Substitutions in a nanobody against a bacterial bAvd-like domain-containing protein

Target sequence: MAKEVDAITQIYDFVLWFIPKIDKFPRNRRFVLGDRIEVLTLEILELLIEAAYTRRKSTLLRTANLKLEKLRYLVRLAKDLQAINLKAYGHAAKLLDGAGRSIGGWLKYSENEKPQASV

Starting nanobody, numbered sequentially rather than by an antibody scheme: QVQLQESGGGLVQPGGSLRLSCAASGFLSNFLLMRWYRQAPGEEREFVAFIINIVNPTNYADSVKGRFTISRDNGKNTLYLQMNSLKPEDTAVYFCVALSRSRRYSWGQGTQVTVSS

Predicted complex (target, then binder):
Amino acid sequence: MAKEVDAITQIYDFVLWFIPKIDKFPRNRRFVLGDRIEVLTLEILELLIEAAYTRRKSTLLRTANLKLEKLRYLVRLAKDLQAINLKAYGHAAKLLDGAGRSIGGWLKYSENEKPQASV
Amino acid sequence: QVQLQESGGGLVQPGGSLRLSCAASGFLSNFLLMRWYRQAPGEEREFVAFIINIVNPTNYADSVKGRFTISRDNGKNTLYLQMNSLKPEDTAVYFCVALSRSRRYSWGQGTQVTVSS
Repeated sequence: MAKEVDAITQIYDFVLWFIPKIDKFPRNRRFVLGDRIEVLTLEILELLIEAAYTRRKSTLLRTANLKLEKLRYLVRLAKDLQAINLKAYGHAAKLLDGAGRSIGGWLKYSENEKPQASV
Repeated sequence: QVQLQESGGGLVQPGGSLRLSCAASGFLSNFLLMRWYRQAPGEEREFVAFIINIVNPTNYADSVKGRFTISRDNGKNTLYLQMNSLKPEDTAVYFCVALSRSRRYSWGQGTQVTVSS
């Protein structure tokens, strides 16, 4: 379905683009901030892929959405602490906004189509 | 507590090839991400390549693109680094690193690669 493919593709592209930037973080930023961003991005990706293969996707998508919100703040913090420059932050924010719209749309579609009963 | 052990390092002439292995004590499916790093004497640790568990996307440092290939074999619980067209600048201790689904990083002990005539 188009919304789930968009969300997965957008997070996939973000992961491939941003992880190399984490490897260039100053050492004093890597353990506190870089590692947390890396874990969050990979966890979001796996949640979205799992959601594509299960009927009980609302919980997975809500969890991914909350982690995405945390990720937005940590990426902004990375810019504020000068681990990434303003140009990289602008591109990251644009990618995460797109992913957020796709996850949100997928969640809304999933909840509206579900007649009842989670398992 | 997954343990990682590298092997396959050694002395090789410029233009030669080596294949590094990183054997895991557990299943590779338990990792989110696996990487190779390298560290030359007196230098900071340098990213070489990564592979993501989900659908195996890979990425490389610019200095090794086209020459090195990261791969893995889930059946053997082993990560590989195929290194071709080796240069003296590739001389370093190579480490494999894995991030588990439990959010823990595991490091290998490293294997020495020396490229010299």

All structures and outcomes here are computed predictions about the interface, not measurements.

The first mutant changes the binder's isoleucine 54 to valine and leucine 99 to valine. Ile54, in CDR2, packs against target Glu46 and Ile49, and Leu99, in CDR3, against target Val39. The predicted verdict is strongly destabilizing for binding. No reliable pose emerges. Shorter side chains may leave gaps, but neither substitution can be blamed alone. The starting design remains the template.

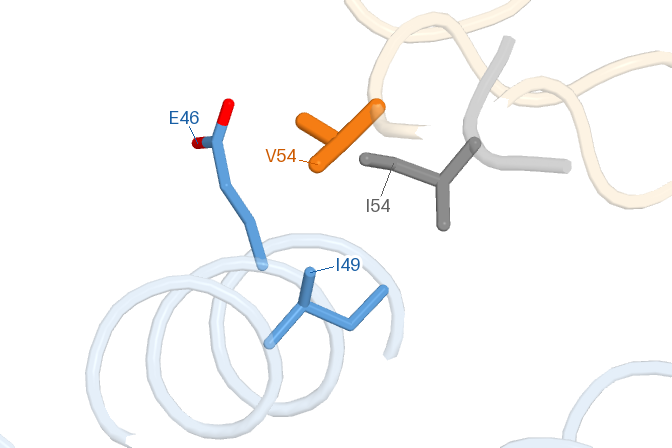
Isoleucine 54 to valine beside Glu46 and Ile49, with the old side chain gray, the new one orange and target residues blue. Only one of the repeated predictions is pictured each time, with dashes for its possible hydrogen bonds; a bond that most other predictions lack is treated as absent in the text.

Next come phenylalanine 50 to histidine and tyrosine 105 to arginine. Phe50, in CDR2, rests on target Leu16, Ile19 and Pro20, while Tyr105, in CDR3, lies against target Asp35 and hydrogen-bonds to Glu38. This binder is predicted to engage the target far less tightly than the template does. Its placement is too uncertain for contacts to explain why.

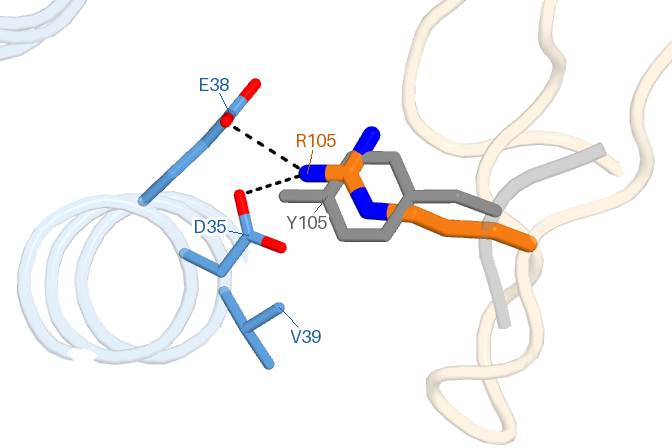
Tyrosine 105 to arginine, with target Asp35, Glu38 and Val39.

Proline 57 to leucine is paired with asparagine 59 to isoleucine, both in CDR2. Pro57 touches target Tyr12 and Leu16, and Asn59 hydrogen-bonds to the Leu16 backbone. The mutant probably binds much worse, by prediction, and has no dependable pose. Isoleucine's side chain cannot make that hydrogen bond, and losing proline may loosen the loop.

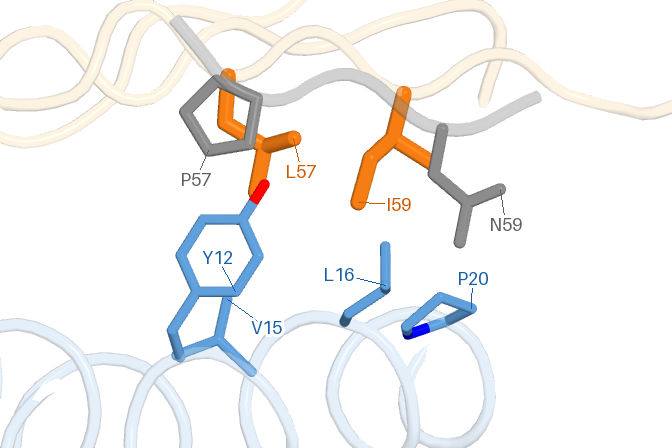
Proline 57 to leucine and asparagine 59 to isoleucine, with target Tyr12, Val15, Leu16 and Pro20.

Proline 57 to isoleucine, on its own, replaces the ring that meets target Tyr12 and Leu16. With this substitution, the complex is expected to form far less readily. No trustworthy pose shows the cause, though in this template the loop may depend on proline's rigidity.

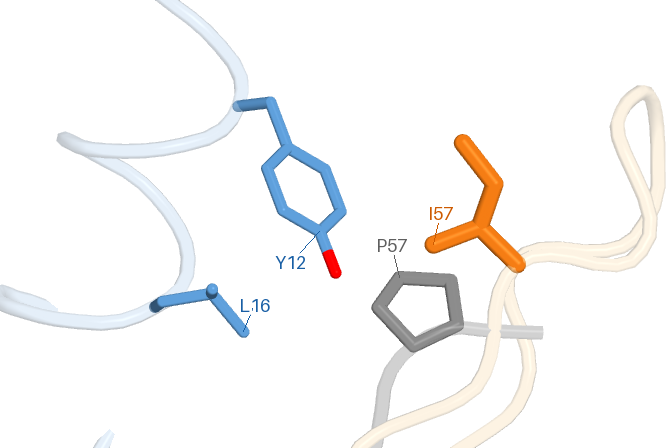
Proline 57 to isoleucine, with target Tyr12 and Leu16.

The next mutant takes leucine 32 to asparagine and tyrosine 105 to glutamine. Leu32, in CDR1, sits against target Leu42 and Glu46, and Tyr105 meets Asp35 and Glu38. The computed verdict is heavily destabilizing, with no settled placement. Giving up two large packing surfaces for smaller amides is a plausible cause.

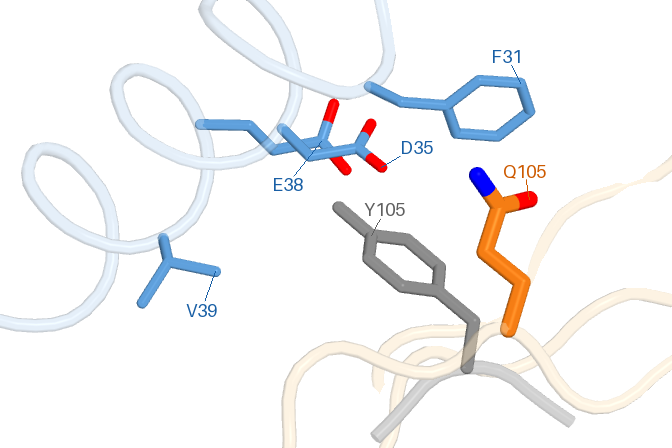
Tyrosine 105 to glutamine, laid onto the template's pose, with target Phe31, Asp35, Glu38 and Val39.

Leucine 33 to serine now accompanies proline 57 to isoleucine. Leu33, in CDR1, packs against target Glu38 and Leu42, and Pro57 against Tyr12 and Leu16. The binder bearing both is predicted to engage the target more tightly, and becomes the template. Ser33 hydrogen-bonds to Glu38, and Ile57 covers Tyr12 and Val15. The binder's framework Glu44 gains a salt bridge to target Arg27, while Asn59 loses its backbone bond. Since Ile57 alone fares badly, serine makes the difference here, perhaps because a hydroxyl suits the Glu38 carboxylate better than leucine does.

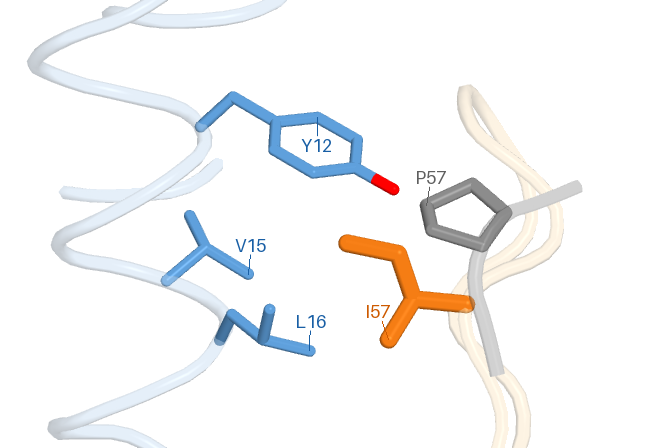
Proline 57 to isoleucine, with target Tyr12, Val15 and Leu16.

On this template, isoleucine 54 goes to arginine and leucine 99 to arginine. Ile54 contacts target Glu46 and Ile49, and Leu99 contacts Glu38 and Val39. The mutant likely binds far worse in the model, which cannot place it with confidence. Despite the nearby acids, long charged side chains may fit these packing sites poorly.

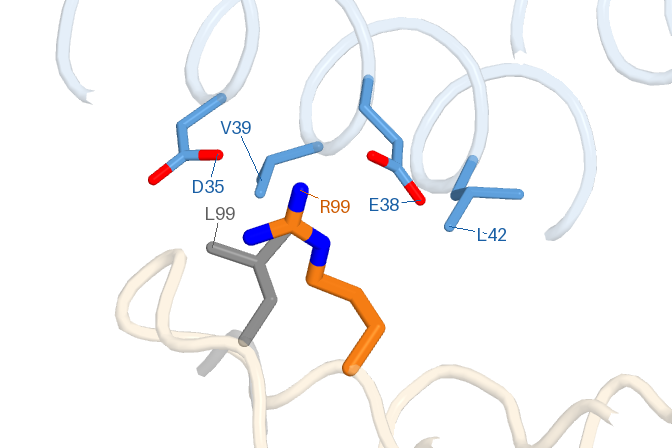
Leucine 99 to arginine, with target Asp35, Glu38, Val39 and Leu42.

Asparagine 59 to tyrosine comes with leucine 99 to isoleucine. Asn59 now touches target Pro20, and Leu99 lies on Glu38 and Val39. If the binder takes both, its complex is predicted to form much less readily. No pose is reliable, so crowding by the tyrosine ring and a misfit of isoleucine's branching remain guesses.

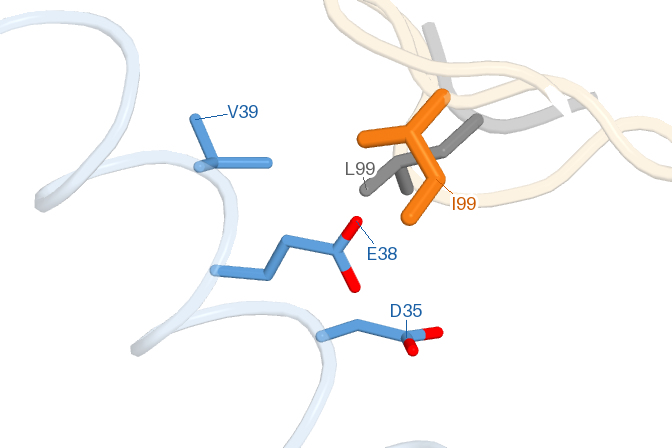
Leucine 99 to isoleucine, with target Asp35, Glu38 and Val39.

Isoleucine 54 to lysine alone alters the residue resting on target Glu46 and Ile49. The predicted effect on binding is strongly destabilizing. Lys54 only grazes Glu46, forms no salt bridge and leaves Ile49. The binder also loses Val55's contact with target Leu45 and Glu44's bridge to Arg27. A long, charged side chain seems unable to settle here.

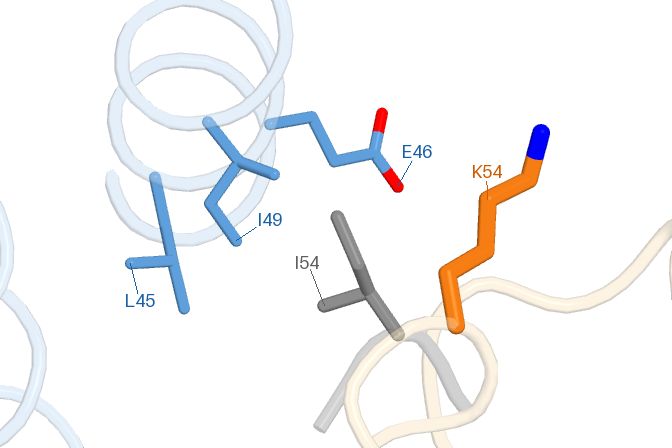
Isoleucine 54 to lysine, with target Leu45, Glu46 and Ile49.

Phenylalanine 50 to histidine is combined with arginine 103 to alanine. Phe50 packs on target Ile19 and Pro20. Arg103, in CDR3, touches target Asp35, Val39 and the like-charged Arg36. This binder is computed to engage more tightly and becomes the template. His50 keeps Ile19 and hydrogen-bonds to Asp23 and Glu38, while Ala103 fits against Asp35 and Arg36. The binder's Asn59 gains a hydrogen bond to Asp23 as Tyr37 loses one, and Tyr105 bonds to Asp35. New polar pairing and relief of repulsion may both help, but their shares cannot be separated.

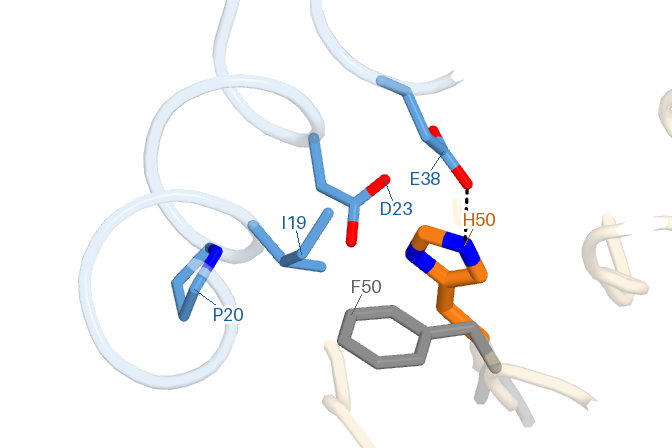
Phenylalanine 50 to histidine, with target Ile19, Pro20, Asp23 and Glu38.

The binder's arginine 35 then goes to aspartate, and isoleucine 57 to leucine. Arg35, in CDR1, forms salt bridges with target Asp23 and Glu38, and Ile57 covers Tyr12, Val15 and Leu16. Predicted binding is much worse, with no credible pose. An acid between two acids should repel, although the leucine may contribute too.

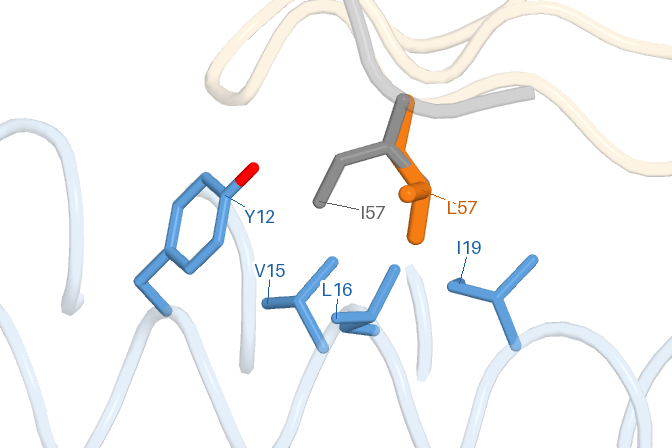
Isoleucine 57 to leucine, laid onto the template's pose, with target Tyr12, Val15, Leu16 and Ile19.

In CDR3, arginine 101 goes to lysine and serine 102 to asparagine. Arg101 forms a salt bridge with target Glu46, while Ser102 has no lasting target contact. The complex is expected to form less readily. Lys101 keeps the bridge and Asn102 stays clear of the target. Binder Leu99 loses target Asp35 and Ile54 gains Leu45, shifts that do not clearly explain the decline.

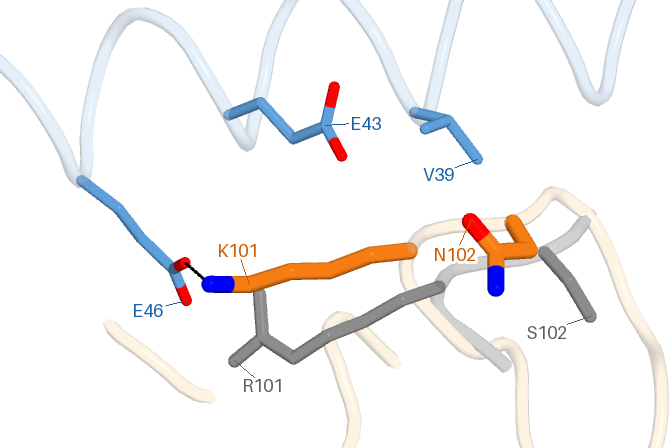
Arginine 101 to lysine and serine 102 to asparagine, with target Val39, Glu43 and Glu46.

Serine 33 to aspartate is tried with tyrosine 105 to glycine. Ser33 hydrogen-bonds to target Glu38, while Tyr105 packs against Phe31 and Asp35 and bonds to the latter. The modelled verdict is severely destabilizing. Asp33 puts negative charge beside Glu38, and Gly105 makes no steady contact. The binder also loses Arg35's bridge to Asp23 and His50's hold on Ile19 and Glu38. Repulsion is a likely contributor, though not isolated.

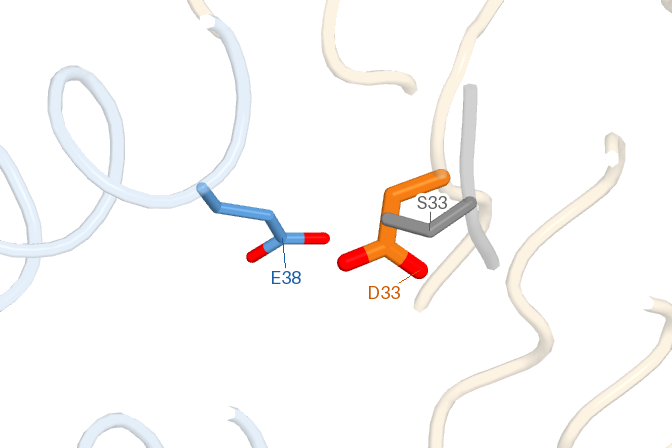
Serine 33 to aspartate, with target Glu38.

Tyrosine 105 to arginine, by itself, replaces the ring on target Phe31 and Asp35. The binder bearing it is predicted to engage more tightly and becomes the template. Arg105 gives up Phe31 but forms a salt bridge with Asp35, which may suit this acidic patch better than tyrosine's hydrogen bond. His50 and Arg105 together fare badly in the starting design, so their value evidently depends on the other residues.

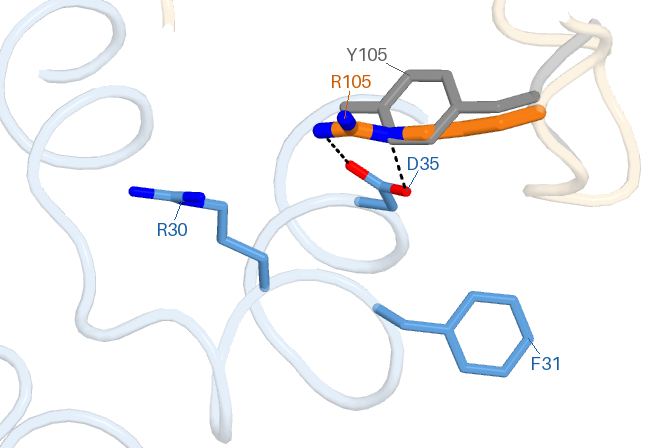
Tyrosine 105 to arginine, with target Arg30, Phe31 and Asp35.

Isoleucine 54 to threonine changes the contact with target Glu46 and Ile49. By prediction, the mutant probably binds about equally, and the template stays. Thr54 hydrogen-bonds to Glu46, which may offset the lost packing.

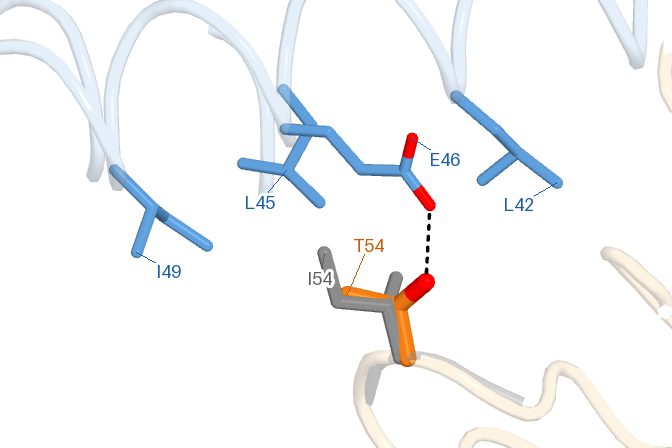
Isoleucine 54 to threonine, with target Leu42, Leu45, Glu46 and Ile49.

Isoleucine 54 to leucine reshapes the same side chain against target Glu46 and Ile49. The complex is expected to form about as readily, and Ile54 is kept. Leu54 holds both contacts and adds Leu45 without evident benefit, suggesting some latitude among uncharged residues.

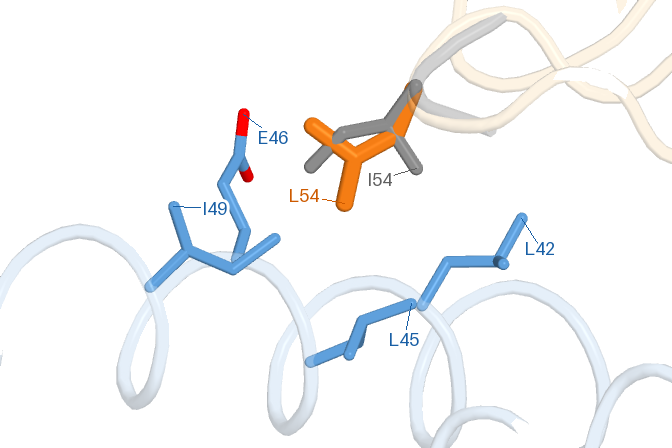
Isoleucine 54 to leucine, with target Leu42, Leu45, Glu46 and Ile49.

Isoleucine 57 to phenylalanine is paired with alanine 103 to lysine. Ile57 lies on target Tyr12, Val15 and Leu16, and Ala103 on Asp35 and Arg36. The computed verdict is destabilizing. Phe57 shifts to Leu16, Ile19 and Pro20, and binder His50 loses Ile19. Lys103 touches Arg36 and Val39. The ring may displace its neighbor, or the returning positive charge may be unwelcome.

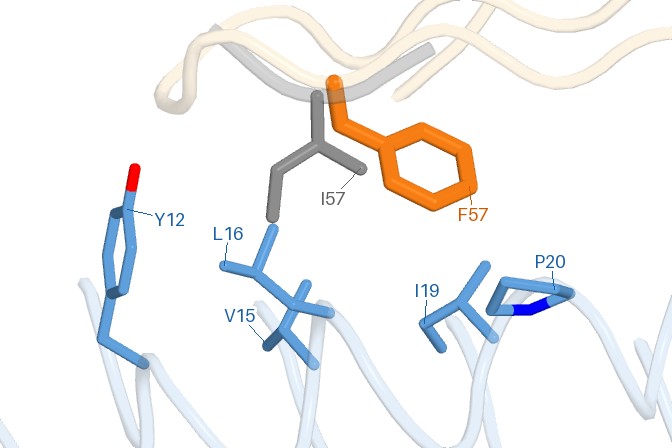
Isoleucine 57 to phenylalanine, with target Tyr12, Val15, Leu16, Ile19 and Pro20.

Arginine 105 to proline replaces the salt-bridge partner of target Asp35. This binder is predicted to engage about as tightly as the template, which is retained. Pro105 only brushes Phe31 and Asp35. The binder's Arg35 leaves Asp23 and Glu38 to pair with target Asp35, close to the like-charged Arg30. This rearrangement may compensate, so the Arg105 bridge appears replaceable.

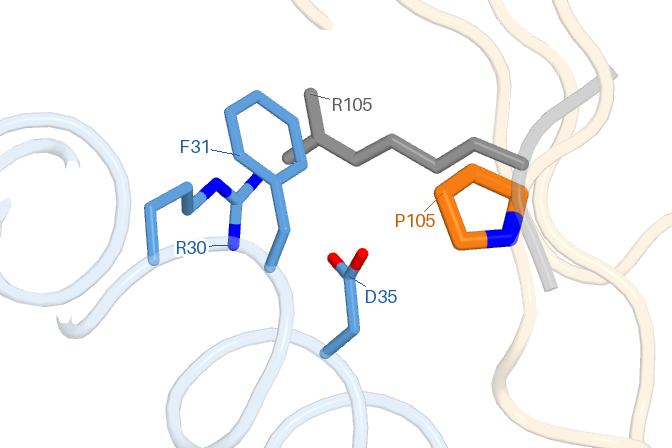
Arginine 105 to proline, with target Arg30, Phe31 and Asp35.

The best design overall carries Ser33, His50, Ile57, Ala103 and Arg105. Its interface is modelled with confidence, and it is predicted to bind far better than the start.

Final sequence: QVQLQESGGGLVQPGGSLRLSCAASGFLSNFLSMRWYRQAPGEEREFVAHIINIVNITNYADSVKGRFTISRDNGKNTLYLQMNSLKPEDTAVYFCVALSRSARRSWGQGTQVTVSS

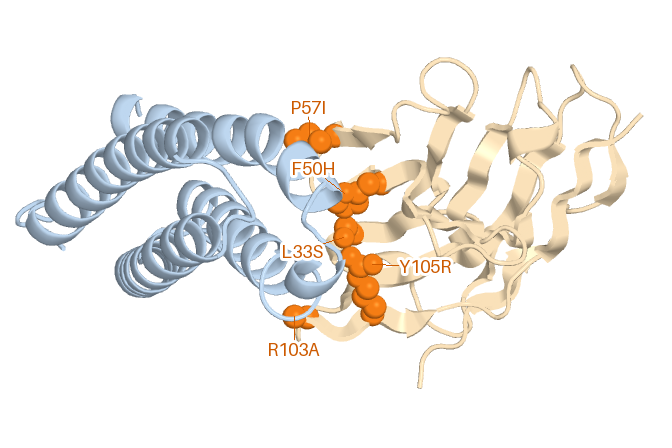
The final complex, with the target pale blue, the binder pale orange and the side chains that differ from the start as orange spheres.

The predictions favor a binder that meets the acids on this helical surface with hydrogen-bond donors and well-placed positive charge. Binder Arg35 and His50 serve target Asp23 and Glu38, Ser33 bonds to Glu38, Asn59 to Asp23, Arg101 pairs with Glu46, and Arg105 with Asp35, though proline does about as well at 105. They also favor moderate aliphatic side chains on the nonpolar patches: Ile57 on Tyr12, Val15 and Leu16, provided Ser33 accompanies it, and Leu32 and Leu99 around Val39. Position 54 accepts isoleucine, leucine or threonine, and small, neutral alanine suits 103 beside target Arg36.

The predictions argue against lysine at 54 and, less certainly because the evidence comes from paired substitutions, against acids at 33 or 35, phenylalanine at 57, positive charge at 103 and replacing Leu99. A substitution disfavored in one template can still be favored in another.